User: The target is a P-II family nitrogen regulator from Psychromonas, and the binder is a nanobody.

Target: MSLKKVTAIFDELRLSNVEDTLRKHSIIGYTIHKTEGRGAYVDTYNKNKLSPHIQMDIYTSDKYAAKVAKIIINAAYTNTEDEGLVSITSVDELFWIHTKHAVQEDEFKIIEPENN

Starting nanobody: QVQLVESGGGLVQAGGSLRLSCAASGSTFSIDQMGWYRQAPGKERELVAAINSDGTPTYYADSVKGRFTISRDNAKNTVYLQMNSLKPEDTAVYYCAAALAYIAGLYWGQGTQVTVSS

Predicted complex (target, then binder):
Amino acid sequence: MSLKKVTAIFDELRLSNVEDTLRKHSIIGYTIHKTEGRGAYVDTYNKNKLSPHIQMDIYTSDKYAAKVAKIIINAAYTNTEDEGLVSITSVDELFWIHTKHAVQEDEFKIIEPENN
Amino acid sequence: QVQLVESGGGLVQAGGSLRLSCAASGSTFSIDQMGWYRQAPGKERELVAAINSDGTPTYYADSVKGRFTISRDNAKNTVYLQMNSLKPEDTAVYYCAAALAYIAGLYWGQGTQVTVSS
């Protein structure tokens, strides 16, 4: 089994739509936090101002990672020059803190009712 | 690792009520959100209702709002779906699901049949 982390950075205003779409695809386990980044917009009064973004991290297997990324890309799309990124990175090992044991492949069971 | 056992399905007349139960056992430490999905013949499985670990409902499908109520007893690791004012279009196999914290994964029950006759 090859473990993957899907990391998405997108406009905070898209968060509810991204979460709703993930829920429709039975993807509920993830973490988010606020970040600040220099986006496509340039503030003419303060050219170095950072703008609010969401970073979302989803751990999954190599079987599902590309689908998860596509779901997020489509849900976060705004048809604007405002930027966002989705990356897929390999994870060597992943452990549950409370059991001290490795996460198992059968814990990544996702229903695929529709492709995006 | 985690086993989900559903009960409470059956045959009921339109306008009637059923209460589904799903007991979780095993290594339940990683379970965060639980919920109910349903699958009617020839249709995709759809999310019906979901509830957070603190007992707060987080989702109801539009087709069941006001008729179905999800609840949770954390002491028993059990989630319930109270289904009122049942309609023939609610006929489906109902599946309990348990979402894992932090990772993209679900555990599923084997399903329980709900049949609503007119």
């Amino acid at each position: 089994m090859s473990l993957k982390k899907v990391t998405a950075i997108f406009d905070e205003l898209r968060l509810s739509n991204v979460e709703d779409t993930l829920r429709k695809h039975s993807i509920i386990g993830y973490t988010i936090h606020k970040t600040e980044g220099r986006g496509a917009y340039v503030d003419t009064y303060n050219k170095n101002k950072l703008s609010p973004h969401i970073q979302m991290d989803i751990y999954t297997s190599d079987k599902y990672a590309a689908k998860v990324a596509k779901i997020i890309i489509n849900a976060a799309y705004t048809n604007t020059e405002d930027e966002g990124l989705v990356s897929i990175t390999s994870v060597d090992e992943l452990f549950w803190i409370h059991t001290k044991h490795a996460v198992q492949e059968d814990e990544f069971k996702i229903i695929e009712p529709e492709n995006n | 690792q985690v086993q989900l056992v559903e009960s409470g399905g059956g045959l009921v007349q339109a306008g009637g009520s059923l209460r589904l139960s799903c007991a979780a056992s095993g290594s339940t430490f990683s379970i965060d959100q639980m919920g109910w999905y349903r699958q009617a013949p020839g249709k995709e499985r759809e999310l019906v209702a979901a509830i957070n670990s603190d007992g707060t409902p987080t989702y109801y499908a539009d087709s069941v709002k006001g008729r179905f109520t999800i609840s949770r007893d954390n002491a028993k690791n059990t989630v319930y779906l109270q289904m009122n004012s049942l309609k023939p279009e609610d006929t489906a196999v109902y599946y309990c699901a348990a979402a894992l914290a932090y990772i993209a994964g679900l555990y599923w029950g084997q399903g329980t049949q709900v049949t609503v006759s007119s």

Where is the site?

Reply: It spans the target's D20 to G29 stretch, the strand around Y59, and a region from L94 to E114. Numbering is sequential along each chain, with no antibody scheme. All structures and outcomes here are computed, and none comes from an assay.

User: Does A101G gain or lose affinity compared with the starting nanobody?

Reply: Neither; predicted affinity is conserved. Alanine and glycine at this CDR3 position both only graze target W96, so the methyl group seems dispensable. The starting nanobody remains the working design.

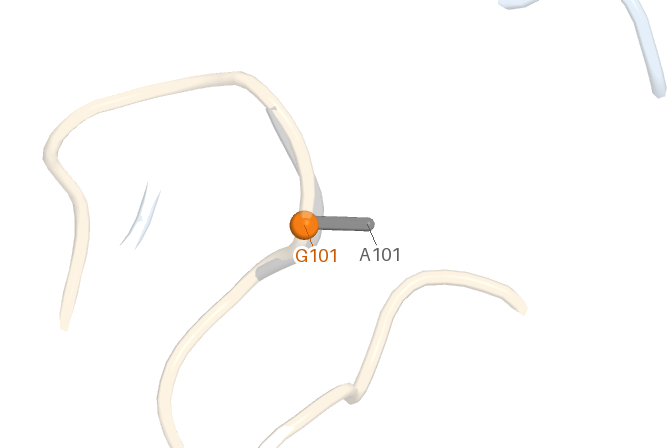
A101G is shown without target neighbours, none being close enough; close-ups colour old side chains gray, new ones orange and target residues blue. The close-ups each come from a single predicted structure, whose polar contacts are dashed; the text follows the consensus of the predictions, so the two can differ.

User: Does A99L bind less well than the working design?

Reply: No, it is predicted to bind far better. In CDR3, alanine touches target I28, while leucine reaches both S26 and I28, probably filling spare room with nonpolar surface. Nearby, binder D32 gains contact with target I28 and binder Y102 with target W96, while some hydrogen bonds shift or disappear. A99L joins the working design.

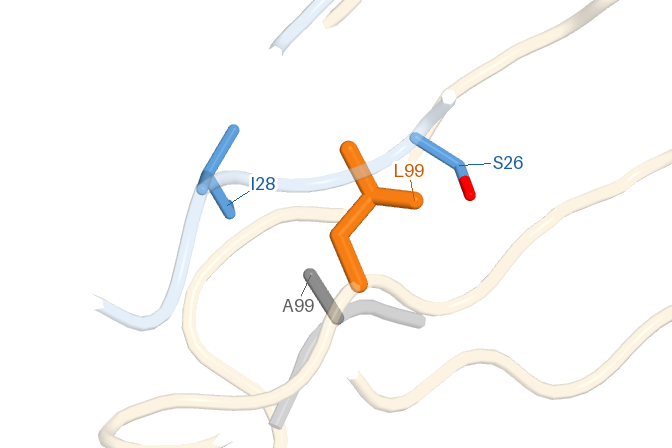
A99L is shown with target S26 and I28.

User: Is L99Y+A104R stronger or weaker?

Reply: Far weaker, by prediction. In CDR3, L99 rests against target S26 and I28, while A104 touches target I27 and forms backbone hydrogen bonds with target Y59 and K109. Larger side chains may crowd this close pairing, but the mutant has no reliable placement to confirm that.

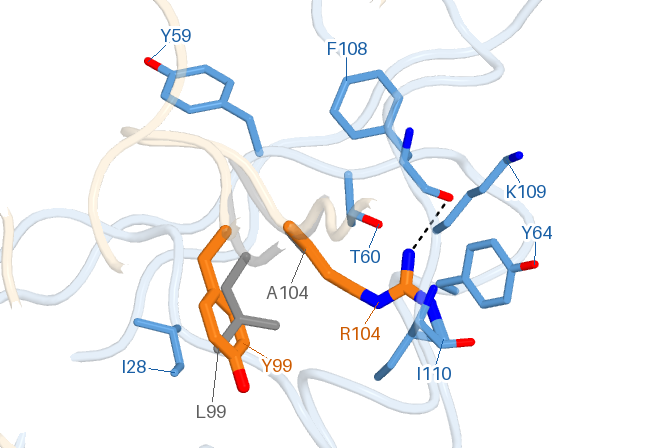
L99Y+A104R is shown with target I28, Y59, F108 and K109.

User: Does Y59R+A101I gain or lose affinity?

Reply: It loses much of its predicted affinity. Arginine in CDR2 keeps tyrosine's contact with target R23, and isoleucine packs more fully on target W96. However, binder Y37 and L47 lose contacts with R23, and binder L106 leaves target S26. Placing two arginines together may be costly, though neither mutation is tested alone.

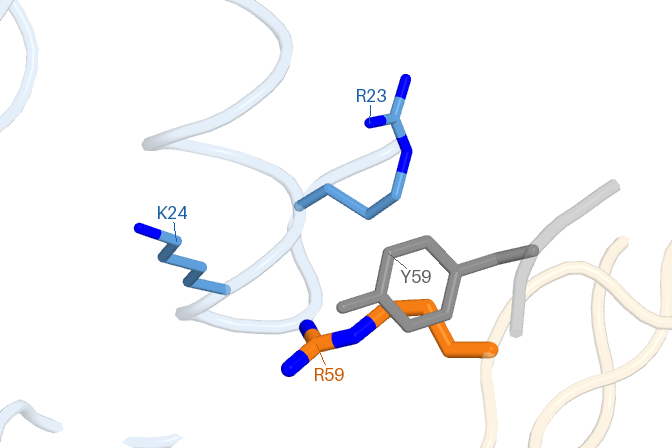
Y59R is shown with target R23 and K24.

User: Does S30D+Y102D bind less well?

Reply: Yes, far less well in the prediction. S30 in CDR1 and Y102 in CDR3 both lie against target W96. The mutant's position is uncertain, but two carboxylates would plausibly pay a price for shedding water beside that aromatic ring.

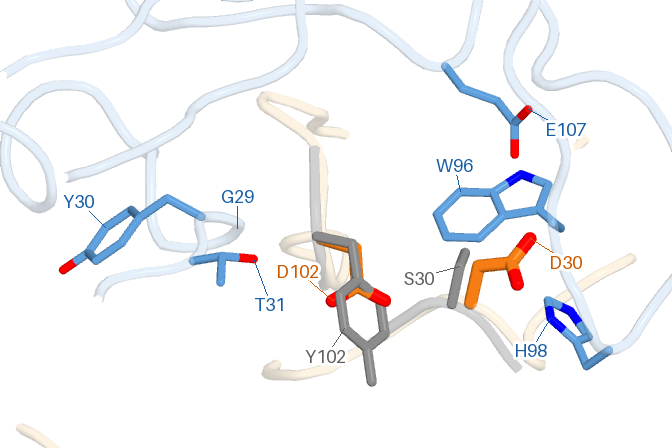
S30D+Y102D is shown with target T31, W96, H98 and E107.

User: And Y102S alone: stronger or weaker?

Reply: Weaker, as modelled. Serine still touches target W96, but offers much less surface than tyrosine, which suggests that the ring contributes useful packing.

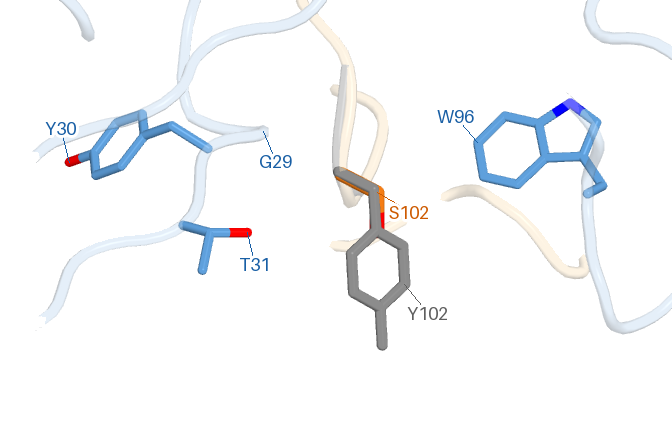
Y102S is shown with target G29, Y30, T31 and W96.

User: Does I103A gain or lose affinity?

Reply: It is predicted to lose heavily. This CDR3 isoleucine nestles among target Y59, W96, E107 and F108, with its backbone hydrogen-bonded to target G29. Alanine yields no dependable arrangement, probably because it leaves this largely aromatic pocket underfilled.

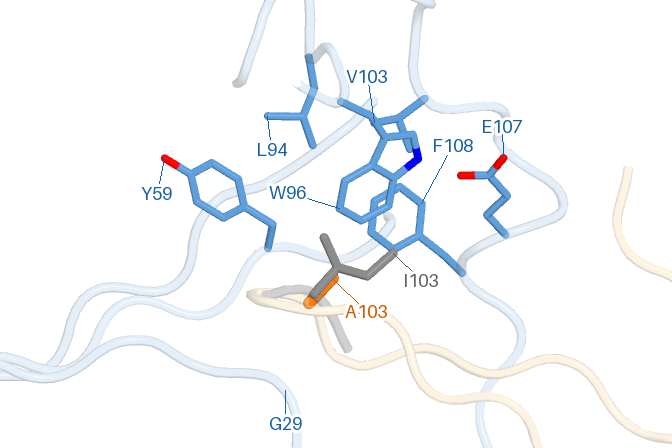
I103A is shown with target Y59, W96, E107 and F108.

User: Does F29W+L99Y bind less well?

Reply: Yes, its computed binding is weaker. Tryptophan in CDR1 keeps phenylalanine's contacts with target W96, H98 and T99, and tyrosine keeps leucine's with target S26 and I28. Binder A104 gains a backbone bond to target G29, but binder D32 leaves I28 and binder Y37 loses its bond to target R23. Extra bulk may be displacing neighbours.

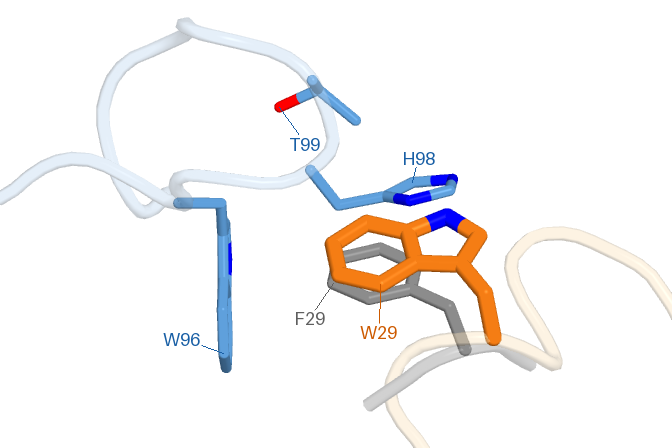
F29W is shown with target W96, H98 and T99.

User: Which word fits L99I+G105K, stronger or weaker?

Reply: Weaker, by a large predicted margin. L99 covers target S26 and I28, while G105 in CDR3 skims target S26 and E107 through K109. The mutant cannot be placed with confidence. Lysine may lack room, or isoleucine's earlier branching may fit poorly.

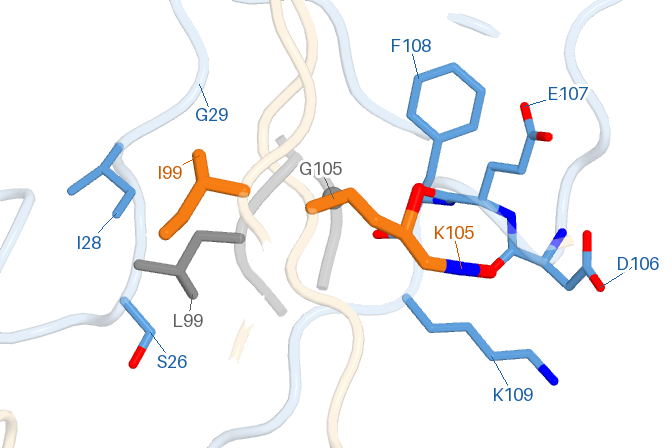
L99I+G105K is shown with target S26, I28, E107 and K109.

User: Does Y59K+L106F gain or lose affinity?

Reply: Neither; expected affinity is about the same. Lysine stays against target R23 and adds a salt bridge to target D20. Phenylalanine in CDR3 keeps leucine's contacts with target S26, K109 and I110 and adds I111, but loses the backbone bond to target E107. Gains and losses may cancel, and the working design still carries only A99L.

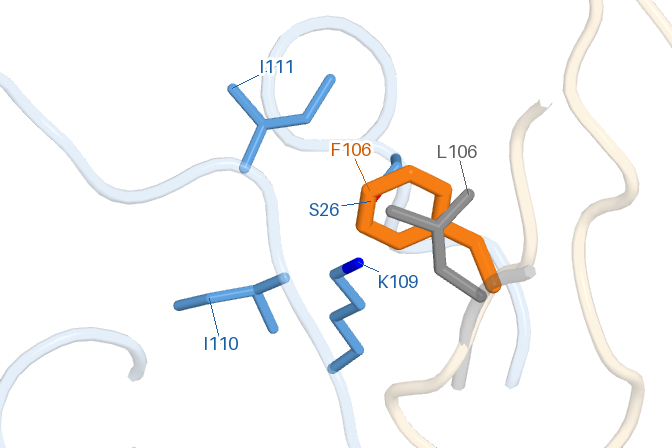
L106F is shown with target S26, K109, I110 and I111.

User: Does T58I bind less well?

Reply: No, it is predicted to bind about as well. Either side chain at this CDR2 position merely brushes target R23. A backbone bond appears between binder L100 and target G29 without evident benefit, and the mutation is not kept.

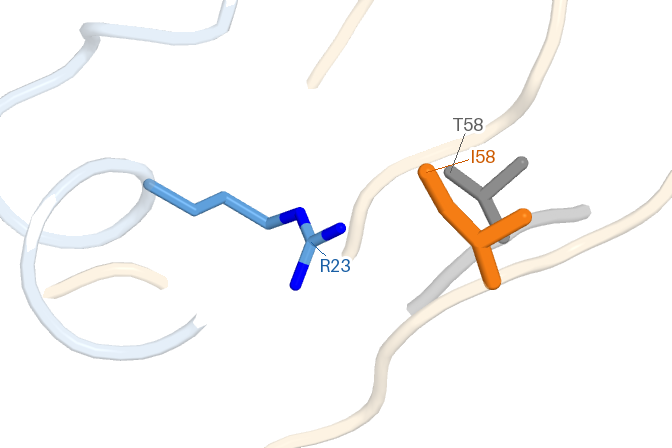
T58I is shown with target R23.

User: Is L99G+Y107L stronger or weaker?

Reply: Much weaker, as computed. Glycine removes the side chain lying against target S26 and I28, whereas Y107 in CDR3 has only glancing contact with target D106 and E107. Losing leucine is the likelier cause, though there is no trustworthy mutant structure to inspect.

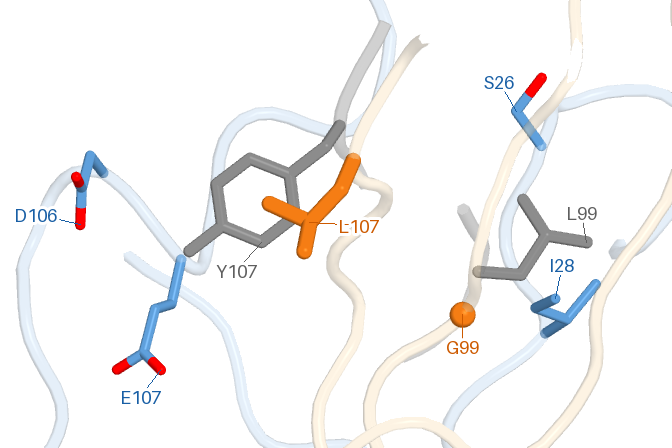
L99G+Y107L is shown with target S26, I28, D106 and E107.

User: Does S30N+I103Y gain or lose affinity?

Reply: Its predicted affinity drops sharply. Binder S30 touches target W96, and I103 occupies the pocket beside target W96 and F108. The mutant finds no convincing fit. Tyrosine may be too large or polar for that pocket, although the pairing leaves the cause open.

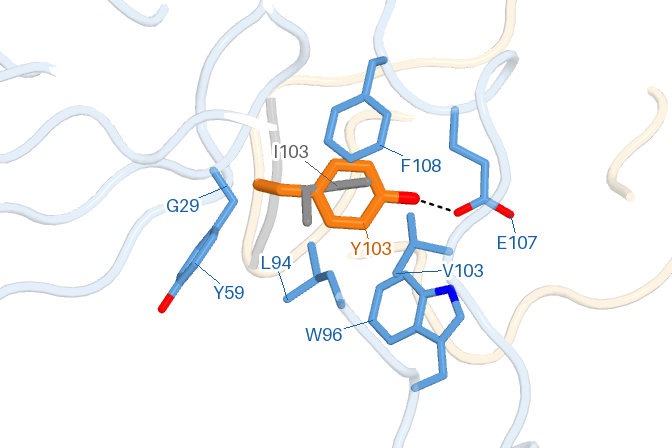
I103Y is shown with target Y59, W96, E107 and F108.

User: Does L99A+Y102W bind less well?

Reply: Yes, modelled binding is far poorer. Alanine keeps target I28 but gives up S26, while tryptophan keeps target W96 and adds T31. Binder A104 also leaves target I27. Undoing A99L could explain the loss, so this says little about tryptophan itself.

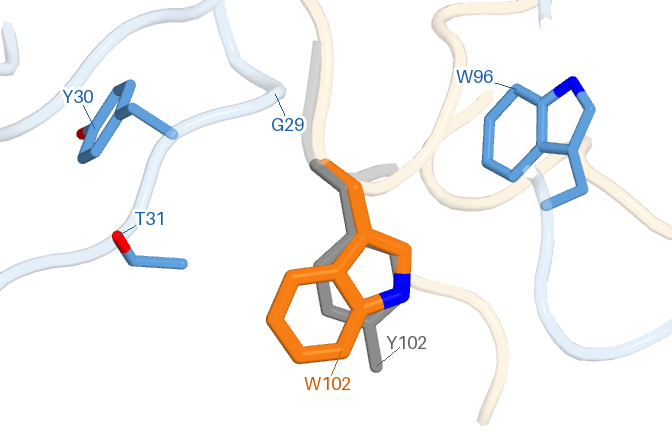
Y102W is shown with target G29, Y30, T31 and W96.

User: Stronger or weaker for Y59R+I103V?

Reply: Far weaker in the prediction. Valine retains target W96 and F108 but loses Y59, E107 and the backbone bond to G29. Arginine stays against target R23 and bonds to its backbone, while binder Y37 and L47 lose their contacts there. An underfilled pocket and charge repulsion could both contribute.

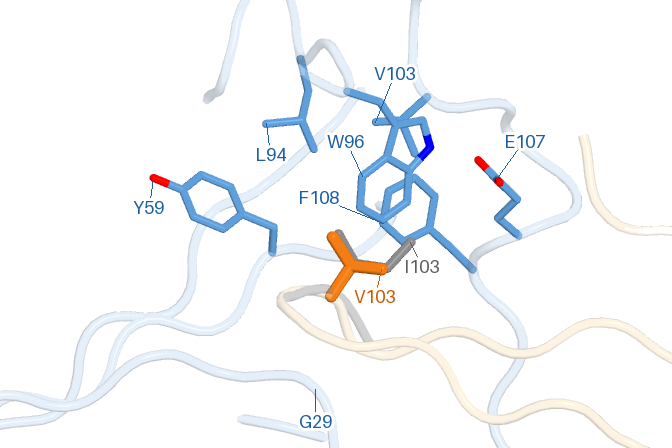
I103V is shown with target G29, Y59, W96 and F108.

User: Does F29W+L106F gain or lose affinity?

Reply: It gains predicted affinity. Tryptophan presents a broader ring to the same target W96, H98 and T99. Phenylalanine extends leucine's packing to target I111, giving up the backbone bond to E107. Binder Y37 gains a bond to target S26 and binder L47 reaches target K24, while binder S30 and I103 ease away from target W96 and Y59, respectively.

Broader nonpolar coverage may explain the gain, but neither mutation earns sole credit, and each brings no improvement with its earlier partner. Both join the working design.

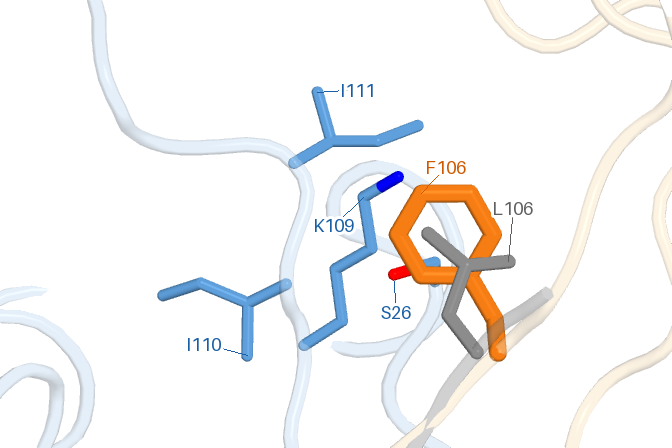
L106F is shown with target S26, K109, I110 and I111.

User: Does S30N+Y59W bind less well than that working design?

Reply: No, it is expected to bind better. Asparagine settles against target W96, which serine now only grazes. Tryptophan keeps tyrosine's contacts with target R23 and K24 and reaches D20. A broad aromatic face generally suits long, positively charged side chains, though either mutation could supply the gain. Both are kept.

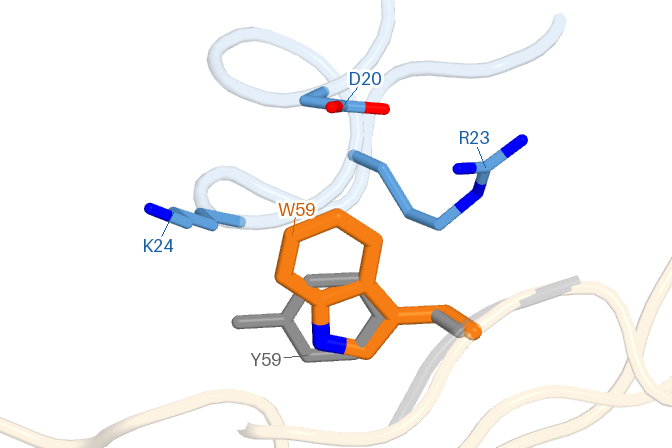
Y59W is shown with target D20, R23 and K24.

User: Which design is best overall?

Reply: F29W+S30N+Y59W+A99L+L106F, which has a confidently modelled interface and far better predicted binding than the starting nanobody.

Its sequence: QVQLVESGGGLVQAGGSLRLSCAASGSTWNIDQMGWYRQAPGKERELVAAINSDGTPTWYADSVKGRFTISRDNAKNTVYLQMNSLKPEDTAVYYCAALLAYIAGFYWGQGTQVTVSS

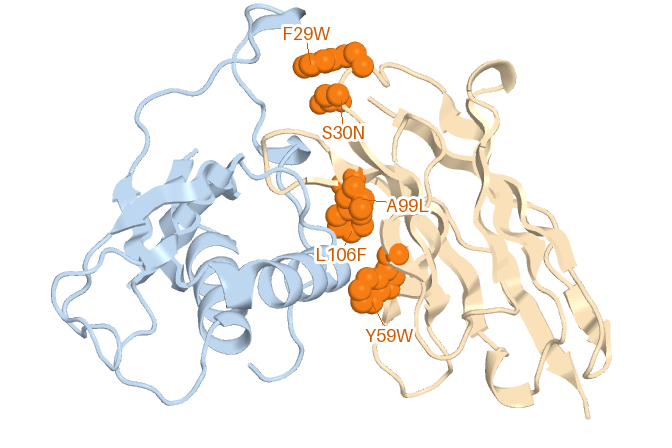
The final complex shows the target in pale blue, the binder in pale orange and the mutated side chains as orange spheres.

User: What does this target want from a binder?

Reply: The predictions favor a closely fitted, nonpolar CDR3 whose backbone pairs with target G29, Y59 and K109. The clearest evidence supports binder L99 against target S26 and I28, binder I103 in the pocket by target W96 and F108, and binder Y102 against W96.

Around that core, they favor binder W29 and N30 near target W96, binder F106 along target K109 to I111, and binder W59 on the target helix bearing R23. These choices have support only in pairs.

They disfavor shrinking binder positions 99, 102 or 103. With less certainty, because the mutations come paired, they also argue against tyrosine at 99 or 103, aspartate at 30 and 102, arginine at 59, and long positive side chains at 104 or 105.